Student: The target is a DUF5615 domain-containing protein, with this sequence: MALAYYFDVHIPRAIKNGLLLKGIDVLTSQDDDTSLLSDFEILKRATEKNRVMVSFDDDLLSIAANLISKGDKFGGLIYAHPMRITIGKCVKDLELIALSLLPDEMKNQIIFLPLKSDV

The starting nanobody is: QVQLVESGGGLVQAGGSLRLSCAASGLVDIINRMGWFRQAPGKEREFVAAIGRSGSANYADSVKGRFTISRDNSKNTQYLQMNSLKPEDTAVYYCAAFEYLSSLGGVSYFYWGQGTQVTVSS

Predicted complex (target, then binder):
Amino acid sequence: MALAYYFDVHIPRAIKNGLLLKGIDVLTSQDDDTSLLSDFEILKRATEKNRVMVSFDDDLLSIAANLISKGDKFGGLIYAHPMRITIGKCVKDLELIALSLLPDEMKNQIIFLPLKSDV
Amino acid sequence: QVQLVESGGGLVQAGGSLRLSCAASGLVDIINRMGWFRQAPGKEREFVAAIGRSGSANYADSVKGRFTISRDNSKNTQYLQMNSLKPEDTAVYYCAAFEYLSSLGGVSYFYWGQGTQVTVSS
């Protein structure tokens, strides 16, 4: 149905709570007891759980980009720079993505937040 | 950028059918998903249905089995066939389009149409 998310340790709790209130399924590294895993291992873990990775981490963005260039598979990444998005916008955009896309469409993809709209 | 134009809304009795259309124009080569949201008076906008370029569709639970979304990629147009309509389906229906790239970099866009009124009388 809707996409399920995997959050790294750096995503603010307010974003998780905002999505949970909207019925979006979110698992965090804290929930999954993976707070000490490397960025590559966390991305692999999210893929194993059939969840789309959500991250503010430039290193994780680089790892995902490298996987795409090599043709290696992963469950997808949604990336935002924390200085360029508010909590409210992040919750809104993640909800729209979760409702609008199928898991197969996120495989091997990177989506950047914030989403833009027509001016 | 992308412009979305809805049509096909109107008044219908409960149990009836309507077909909504939404045509996309502008830079439409990369619209990955097209779909519909709706907003009833006093409620927040809610997801109805979406469809990808391959024809893979998903639906809100409240409309499954009654609504069917389809897409004509050659016309960049999507259609929502709404059957067995109920008064609870009364809302403004908004066409939506989601544009993203699998390549590195680039901005992801979520576009909205102006909306078309659907009214289902008992």
């Amino acid at each position: 149905m809707a996409l399920a998310y995997y959050f790294d340790v750096h995503i603010p709790r307010a974003i998780k709570n905002g999505l949970l209130l909207k019925g979006i399924d979110v698992l965090t590294s804290q929930d999954d007891d993976t707070s000490l895993l490397s960025d590559f291992e966390i991305l692999k873990r999210a893929t194993e759980k059939n969840r789309v990775m959500v991250s503010f981490d430039d290193d994780l963005l680089s790892i995902a980009a490298n996987l795409i260039s090599k043709g290696d598979k992963f469950g997808g990444l949604i990336y935002a720079h924390p200085m360029r998005i508010t909590i409210g916008k992040c919750v809104k955009d993640l909800e729209l993505i979760a409702l609008s896309l199928l898991p197969d469409e996120m495989k091997n993809q990177i989506i950047f937040l914030p989403l833009k709209s027509d001016v | 950028q992308v412009q979305l134009v809805e049509s096909g809304g109107g008044l219908v009795q409960a149990g009836g059918s309507l077909r909504l259309s939404c045509a996309a124009s502008g830079l439409v080569d990369i619209i990955n998903r097209m779909g519909w949201f709706r907003q009833a008076p006093g409620k927040e906008r809610e997801f109805v249905a979406a469809i990808g370029r391959s024809g893979s569709a998903n639906y809100a639970d409240s409309v499954k089995g009654r609504f069917t979304i389809s897409r004509d990629n050659s016309k960049n147009t999507q259609y929502l066939q709404m059957n067995s309509l109920k008064p609870e389906d009364t809302a403004v229906y908004y066409c939506a389009a989601f544009e993203y790239l699998s390549s590195l970099g680039g901005v992801s866009y979520f576009y909205w149409g102006q909306g078309t009124q659907v009214t289902v009388s008992s």

Tutor: Every structure and outcome we discuss is a computed prediction rather than a measurement.

Student: The first design is Gly105Val, at a CDR3 glycine that only grazes target Phe112. Can you tell me whether it improves or worsens predicted binding?

Tutor: Improves it, so this becomes the best design so far. The valine makes no lasting contact, but binder Ser108 now rests against target Phe112, so the effect may come through the loop's shape.

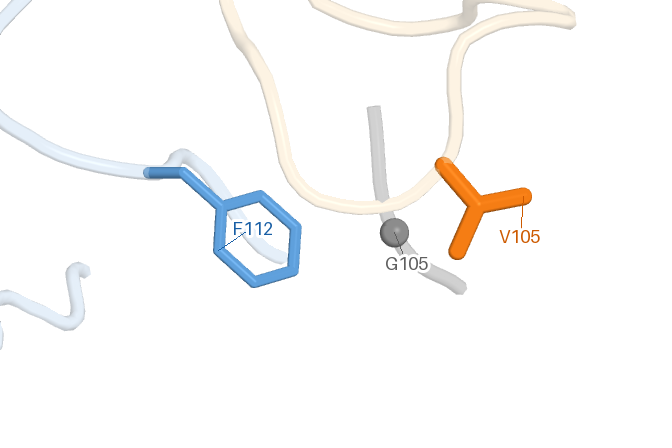
Gly105Val near target Phe112, with the old side chain gray, the new one orange and the target blue. Throughout, dashed lines are the polar contacts of just the one model drawn; the text counts only contacts that most of the models share.

Student: Should I expect Ala57Thr, at a CDR2 alanine with no stable target contact, to leave binding intact or change it?

Tutor: Leave it intact, by the prediction, and it is not kept. The threonine brushes target Leu102 and binder Ser56 gains a hydrogen bond to target Glu105, with no evident benefit.

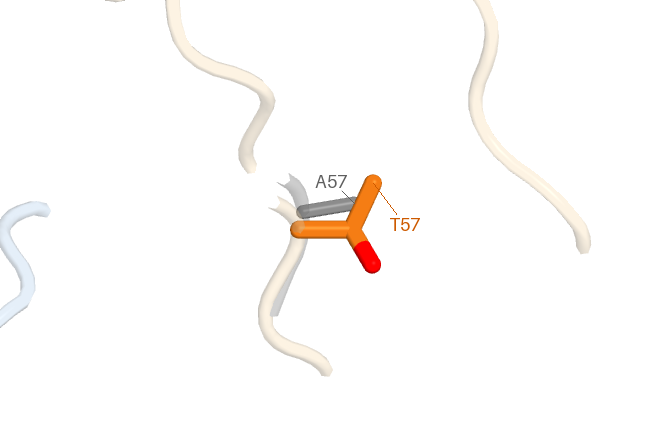
Ala57Thr, with no target residue close enough to draw.

Student: In CDR2, Asn58 hydrogen-bonds to the target's Leu99 backbone and touches its Leu102. In CDR3, Tyr100 lies against target Leu101, Gln109 and Ile111. Should Asn58Gln/Tyr100Ile bind worse than the best design so far?

Tutor: Yes, it is predicted to be worse. Glutamine keeps the asparagine's contacts and reaches target Met1, and the backbone of binder Phe110 gains a hydrogen bond to target Ser117. Isoleucine, however, loses target Ile111. It may cover this patch less well than a broad ring, though either substitution could be responsible.

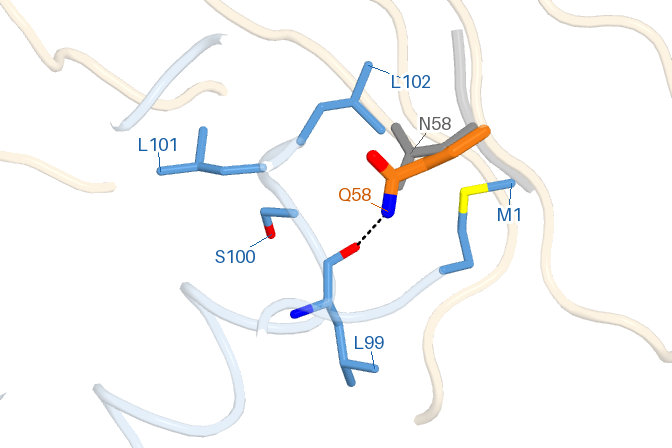
Asn58Gln with target Met1, Leu99, Ser100, Leu101 and Leu102.

Student: Ser56Thr/Asn58Ala/Tyr109Gly changes that asparagine along with CDR2 Ser56, which grazes target Leu102, and CDR3 Tyr109, which leans on target Lys116. Does it improve or worsen predicted binding?

Tutor: Worsens it greatly. Threonine settles against target Leu102, but alanine loses the asparagine's contacts, including the hydrogen bond, and glycine only skims target Leu115 and Lys116. Either loss of side chain could account for the drop.

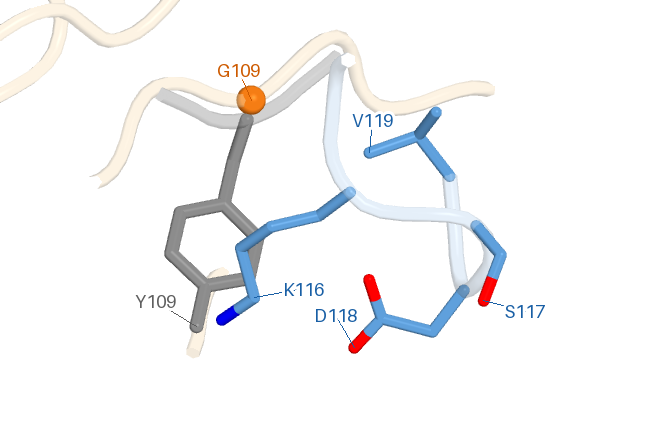
Tyr109Gly with target Lys116, Ser117, Asp118 and Val119.

Student: Asn58Phe/Tyr100Trp replaces the asparagine bonded to target Leu99 and the tyrosine beside target Leu101. Should I expect binding to change?

Tutor: Yes, much for the worse in the prediction. The binder cannot be placed reliably, so there are no new contacts to read. Both side chains grow, and phenylalanine cannot make the amide's hydrogen bond, so crowding or a lost anchor is plausible.

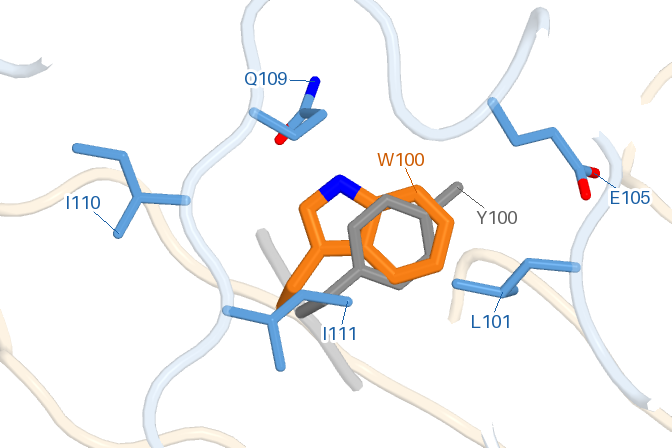
Tyr100Trp with target Leu101, Glu105, Gln109, Ile110 and Ile111.

Student: Ala57Thr/Leu101Gly/Phe110Val combines the earlier threonine with two CDR3 substitutions. Binder Leu101 grazes target Gln109, while binder Phe110 sits against target Leu96 and Leu115 and pairs backbone to backbone with target Lys116. Should this bind worse than the best design so far?

Tutor: No, it is predicted to bind better, and all three substitutions carry forward. Valine keeps the phenylalanine's contacts, glycine still grazes target Gln109, and threonine brushes target Leu102. Binder Phe98 shifts from target Ile97, Leu101 and Ile111 to Leu96 and Ser100. A smaller residue at 110 may let that ring settle differently, but no design isolates it.

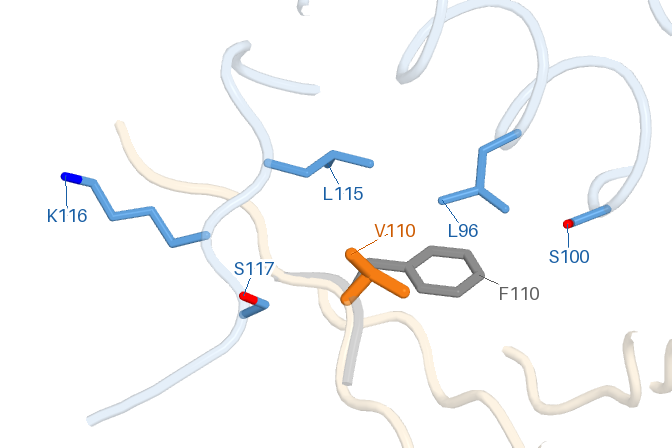
Phe110Val with target Leu96, Ser100, Leu115, Lys116 and Ser117.

Student: Can you tell me whether Tyr109Leu, which removes the ring lying on target Lys116, improves or worsens predicted binding?

Tutor: Worsens it by a lot. Leucine still lies against that lysine, so the contacts do not explain the loss.

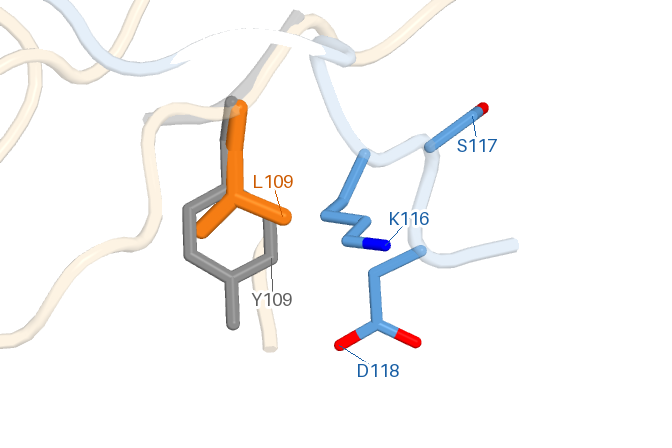
Tyr109Leu with target Lys116, Ser117 and Asp118.

Student: And should I expect Tyr109Asn, at the same contact with target Lys116, to leave binding intact or change it?

Tutor: Predicted binding stays about the same, and tyrosine is retained. Asparagine only skims target Leu115 and Lys116, so the ring seems dispensable. Tyrosine and asparagine both have polar groups that leucine lacks, which may suit the polar stretch of target nearby.

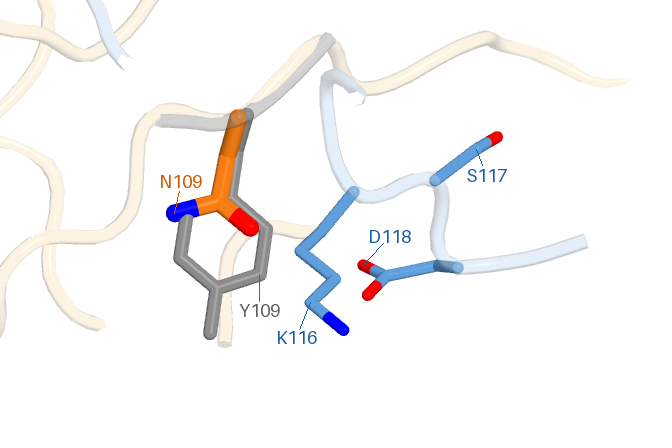
Tyr109Asn with target Lys116, Ser117 and Asp118.

Student: Binder Tyr100 covers target Leu101, Gln109 and Ile111, binder Ser103 grazes target Phe112, and binder Val110 meets target Leu96, Leu115 and Lys116. Should Tyr100Asp/Ser103Asp/Val110Leu bind worse than the best design so far?

Tutor: Yes, it is predicted to be far worse, with no dependable arrangement of the complex. Aspartates are costly to bury against hydrophobic residues, which may be the trouble, though the larger leucine could also contribute.

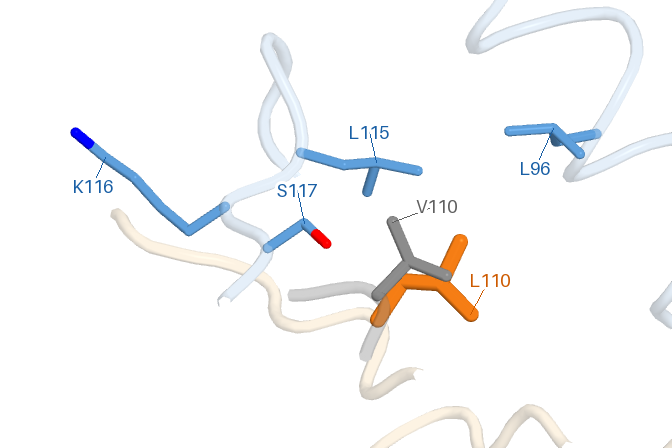
Val110Leu with target Leu96, Leu115, Lys116 and Ser117.

Student: Arg33 in CDR1 forms a salt bridge with the target's Glu105, hydrogen-bonds to its Ser100 backbone and touches its Leu101 and Leu102. Does Arg33His/Tyr109Phe, which also alters the ring on target Lys116, improve or worsen predicted binding?

Tutor: Worsens it. Histidine keeps the backbone bond, but loses target Leu102 and trades the salt bridge for a hydrogen bond. Phenylalanine stays on the lysine. Binder Asn58 gains a bond to the target's Met1 backbone, and binder Ser108 touches target Ile111. The cost could lie in the histidine or in the missing tyrosine hydroxyl.

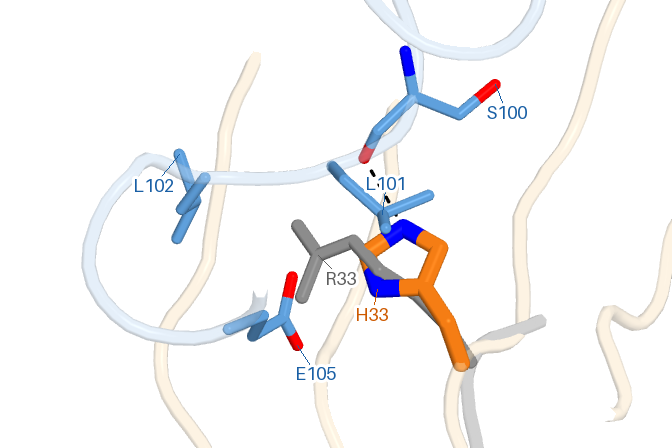
Arg33His with target Ser100, Leu101, Leu102 and Glu105.

Student: Tyr109Glu/Val110Trp changes the neighbors resting on target Lys116 and on target Leu96 and Leu115. Should I expect it to leave binding intact?

Tutor: No, expect a large change for the worse, and no trustworthy placement of the binder. Tryptophan may be too bulky even for a site that accepted phenylalanine, and glutamate could be repelled by target Asp118.

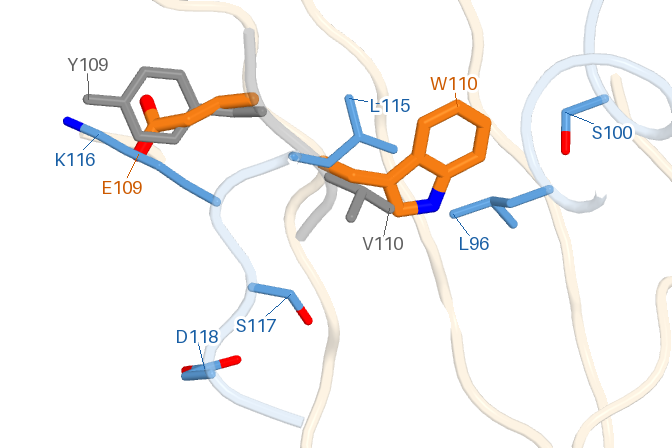
Tyr109Glu/Val110Trp with target Leu96, Ser100, Leu115, Lys116, Ser117 and Asp118.

Student: Gly106Val/Tyr109Asp replaces a CDR3 glycine that grazes target Phe112 and the tyrosine on target Lys116. Should it bind worse than the best design so far?

Tutor: Yes, far worse, according to the prediction. Valine touches target Gln109 and Ile111, and its backbone bonds to target Gln109 and Ile110. Aspartate touches target Lys116 and bonds to the backbone there and at Ser117. Yet binder Ser108 and Val110 both lose their backbone pairing with that lysine, which suggests the pairing matters more than the added contacts.

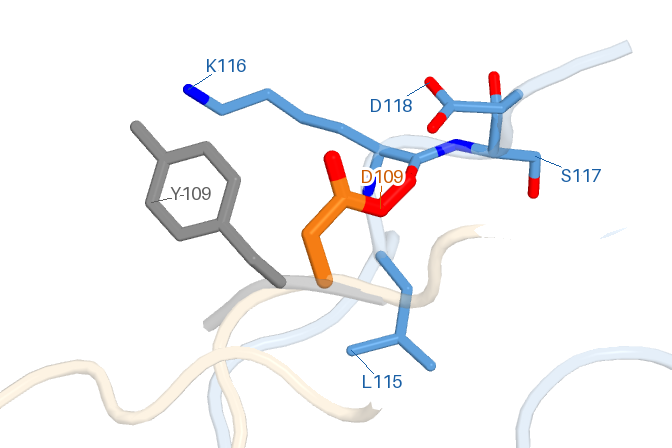
Tyr109Asp with target Leu115, Lys116, Ser117 and Asp118.

Student: Phe98 in CDR3 rests on target Leu96 and Ser100. Does Phe98Ser improve or worsen predicted binding?

Tutor: Worsens it severely, leaving the binder's position uncertain. A small polar serine probably cannot fill the hydrophobic space the ring occupied.

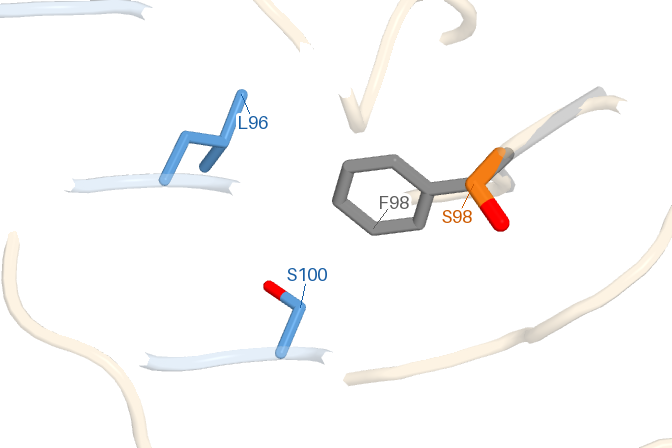
Phe98Ser laid onto the earlier design's pose, with target Leu96 and Ser100.

Student: Binder Ser103 grazes target Phe112, and binder Val105 has no lasting contact. Should I expect Ser103Val/Val105Ser to leave binding intact or change it?

Tutor: Change it for the better, as modelled, making this the best design so far. Val103 lightly touches target Ala65, Ile68, Ile110 and Phe112, while Ser105 stays free. It may help to have valine facing that hydrophobic patch and serine facing water, though their effects are not separated.

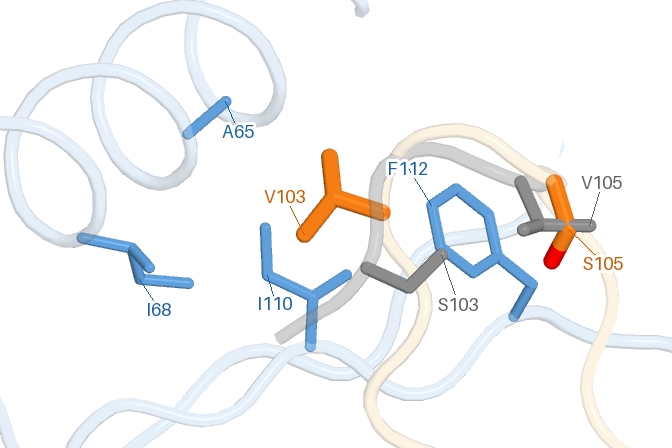
Ser103Val/Val105Ser with target Ala65, Ile68, Ile110 and Phe112.

Student: Glu99Val/Leu104Ser changes two CDR3 residues without stable target contacts. Should it bind worse than the best design so far?

Tutor: No, it is predicted to bind better, and both are kept. Neither new residue holds the target, so contacts give no explanation. An effect on loop shape is possible.

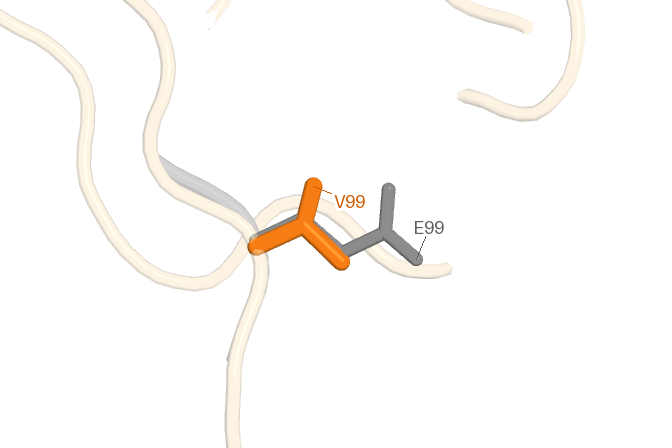
Glu99Val, with no target residue close enough to draw.

Student: Binder Arg33 now lies against target Ser100, Leu101 and Glu105, with its hydrogen bond and salt bridge in place. Does Arg33Leu improve or worsen predicted binding?

Tutor: Neither; it looks neutral, and arginine stays. Leucine still touches target Ser100 and Leu101 but loses both polar bonds. Target Glu105 also loses its bond to binder Ser56 and gains one from binder Tyr100, which may compensate. Binder Ala50 leaves target Ser100, and binder Val103 moves from target Ile110 to Ala65.

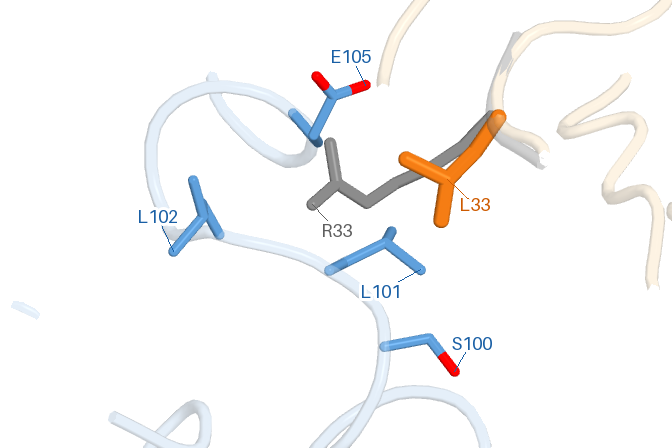
Arg33Leu with target Ser100, Leu101, Leu102 and Glu105.

Student: Which design is best overall?

Tutor: The one carrying Ala57Thr/Glu99Val/Leu101Gly/Ser103Val/Leu104Ser/Gly105Ser/Phe110Val. It is predicted to bind far better than the start, with a confidently modelled interface. Its sequence is: QVQLVESGGGLVQAGGSLRLSCAASGLVDIINRMGWFRQAPGKEREFVAAIGRSGSTNYADSVKGRFTISRDNSKNTQYLQMNSLKPEDTAVYYCAAFVYGSVSSGVSYVYWGQGTQVTVSS

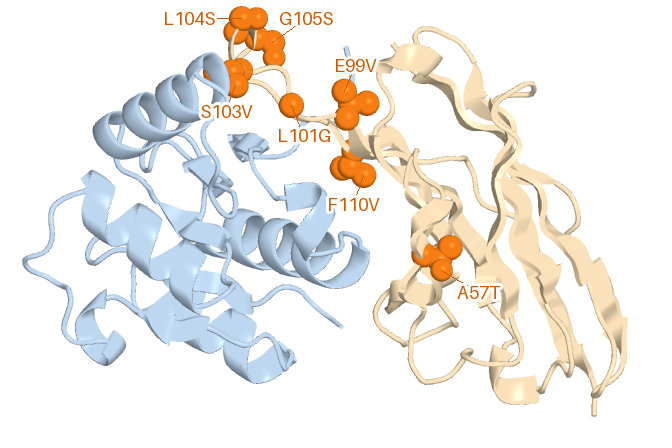
The final complex, with the target pale blue, the binder pale orange and side chains that differ from the start as orange spheres.

Student: What does this target want from a binder?

Tutor: The predictions favor hydrophobic cover for the target helix bearing Leu96, Leu99 and Ser100, supplied by binder Phe37, Phe47, Ala50, Phe98, Val110 and Trp112. They also favor backbone pairing of binder Ser108 and Val110 with target Lys116. Around these, the favored binder has Asn58 bonded to target Leu99, Tyr100 across target Leu101, Gln109 and Ile111, and Val103 on target Ile110, followed by small polar residues at 104 and 105. Binder position 33 accepts arginine or leucine, so its salt bridge appears optional, and 109 accepts tyrosine or asparagine.

The clearest things to avoid in the binder are serine at 98 and leucine at 109. The predictions also disfavor replacing Asn58 or Tyr100, putting acidic residues at 100, 103 or 109, and putting tryptophan at 110, although that evidence comes only from combined substitutions.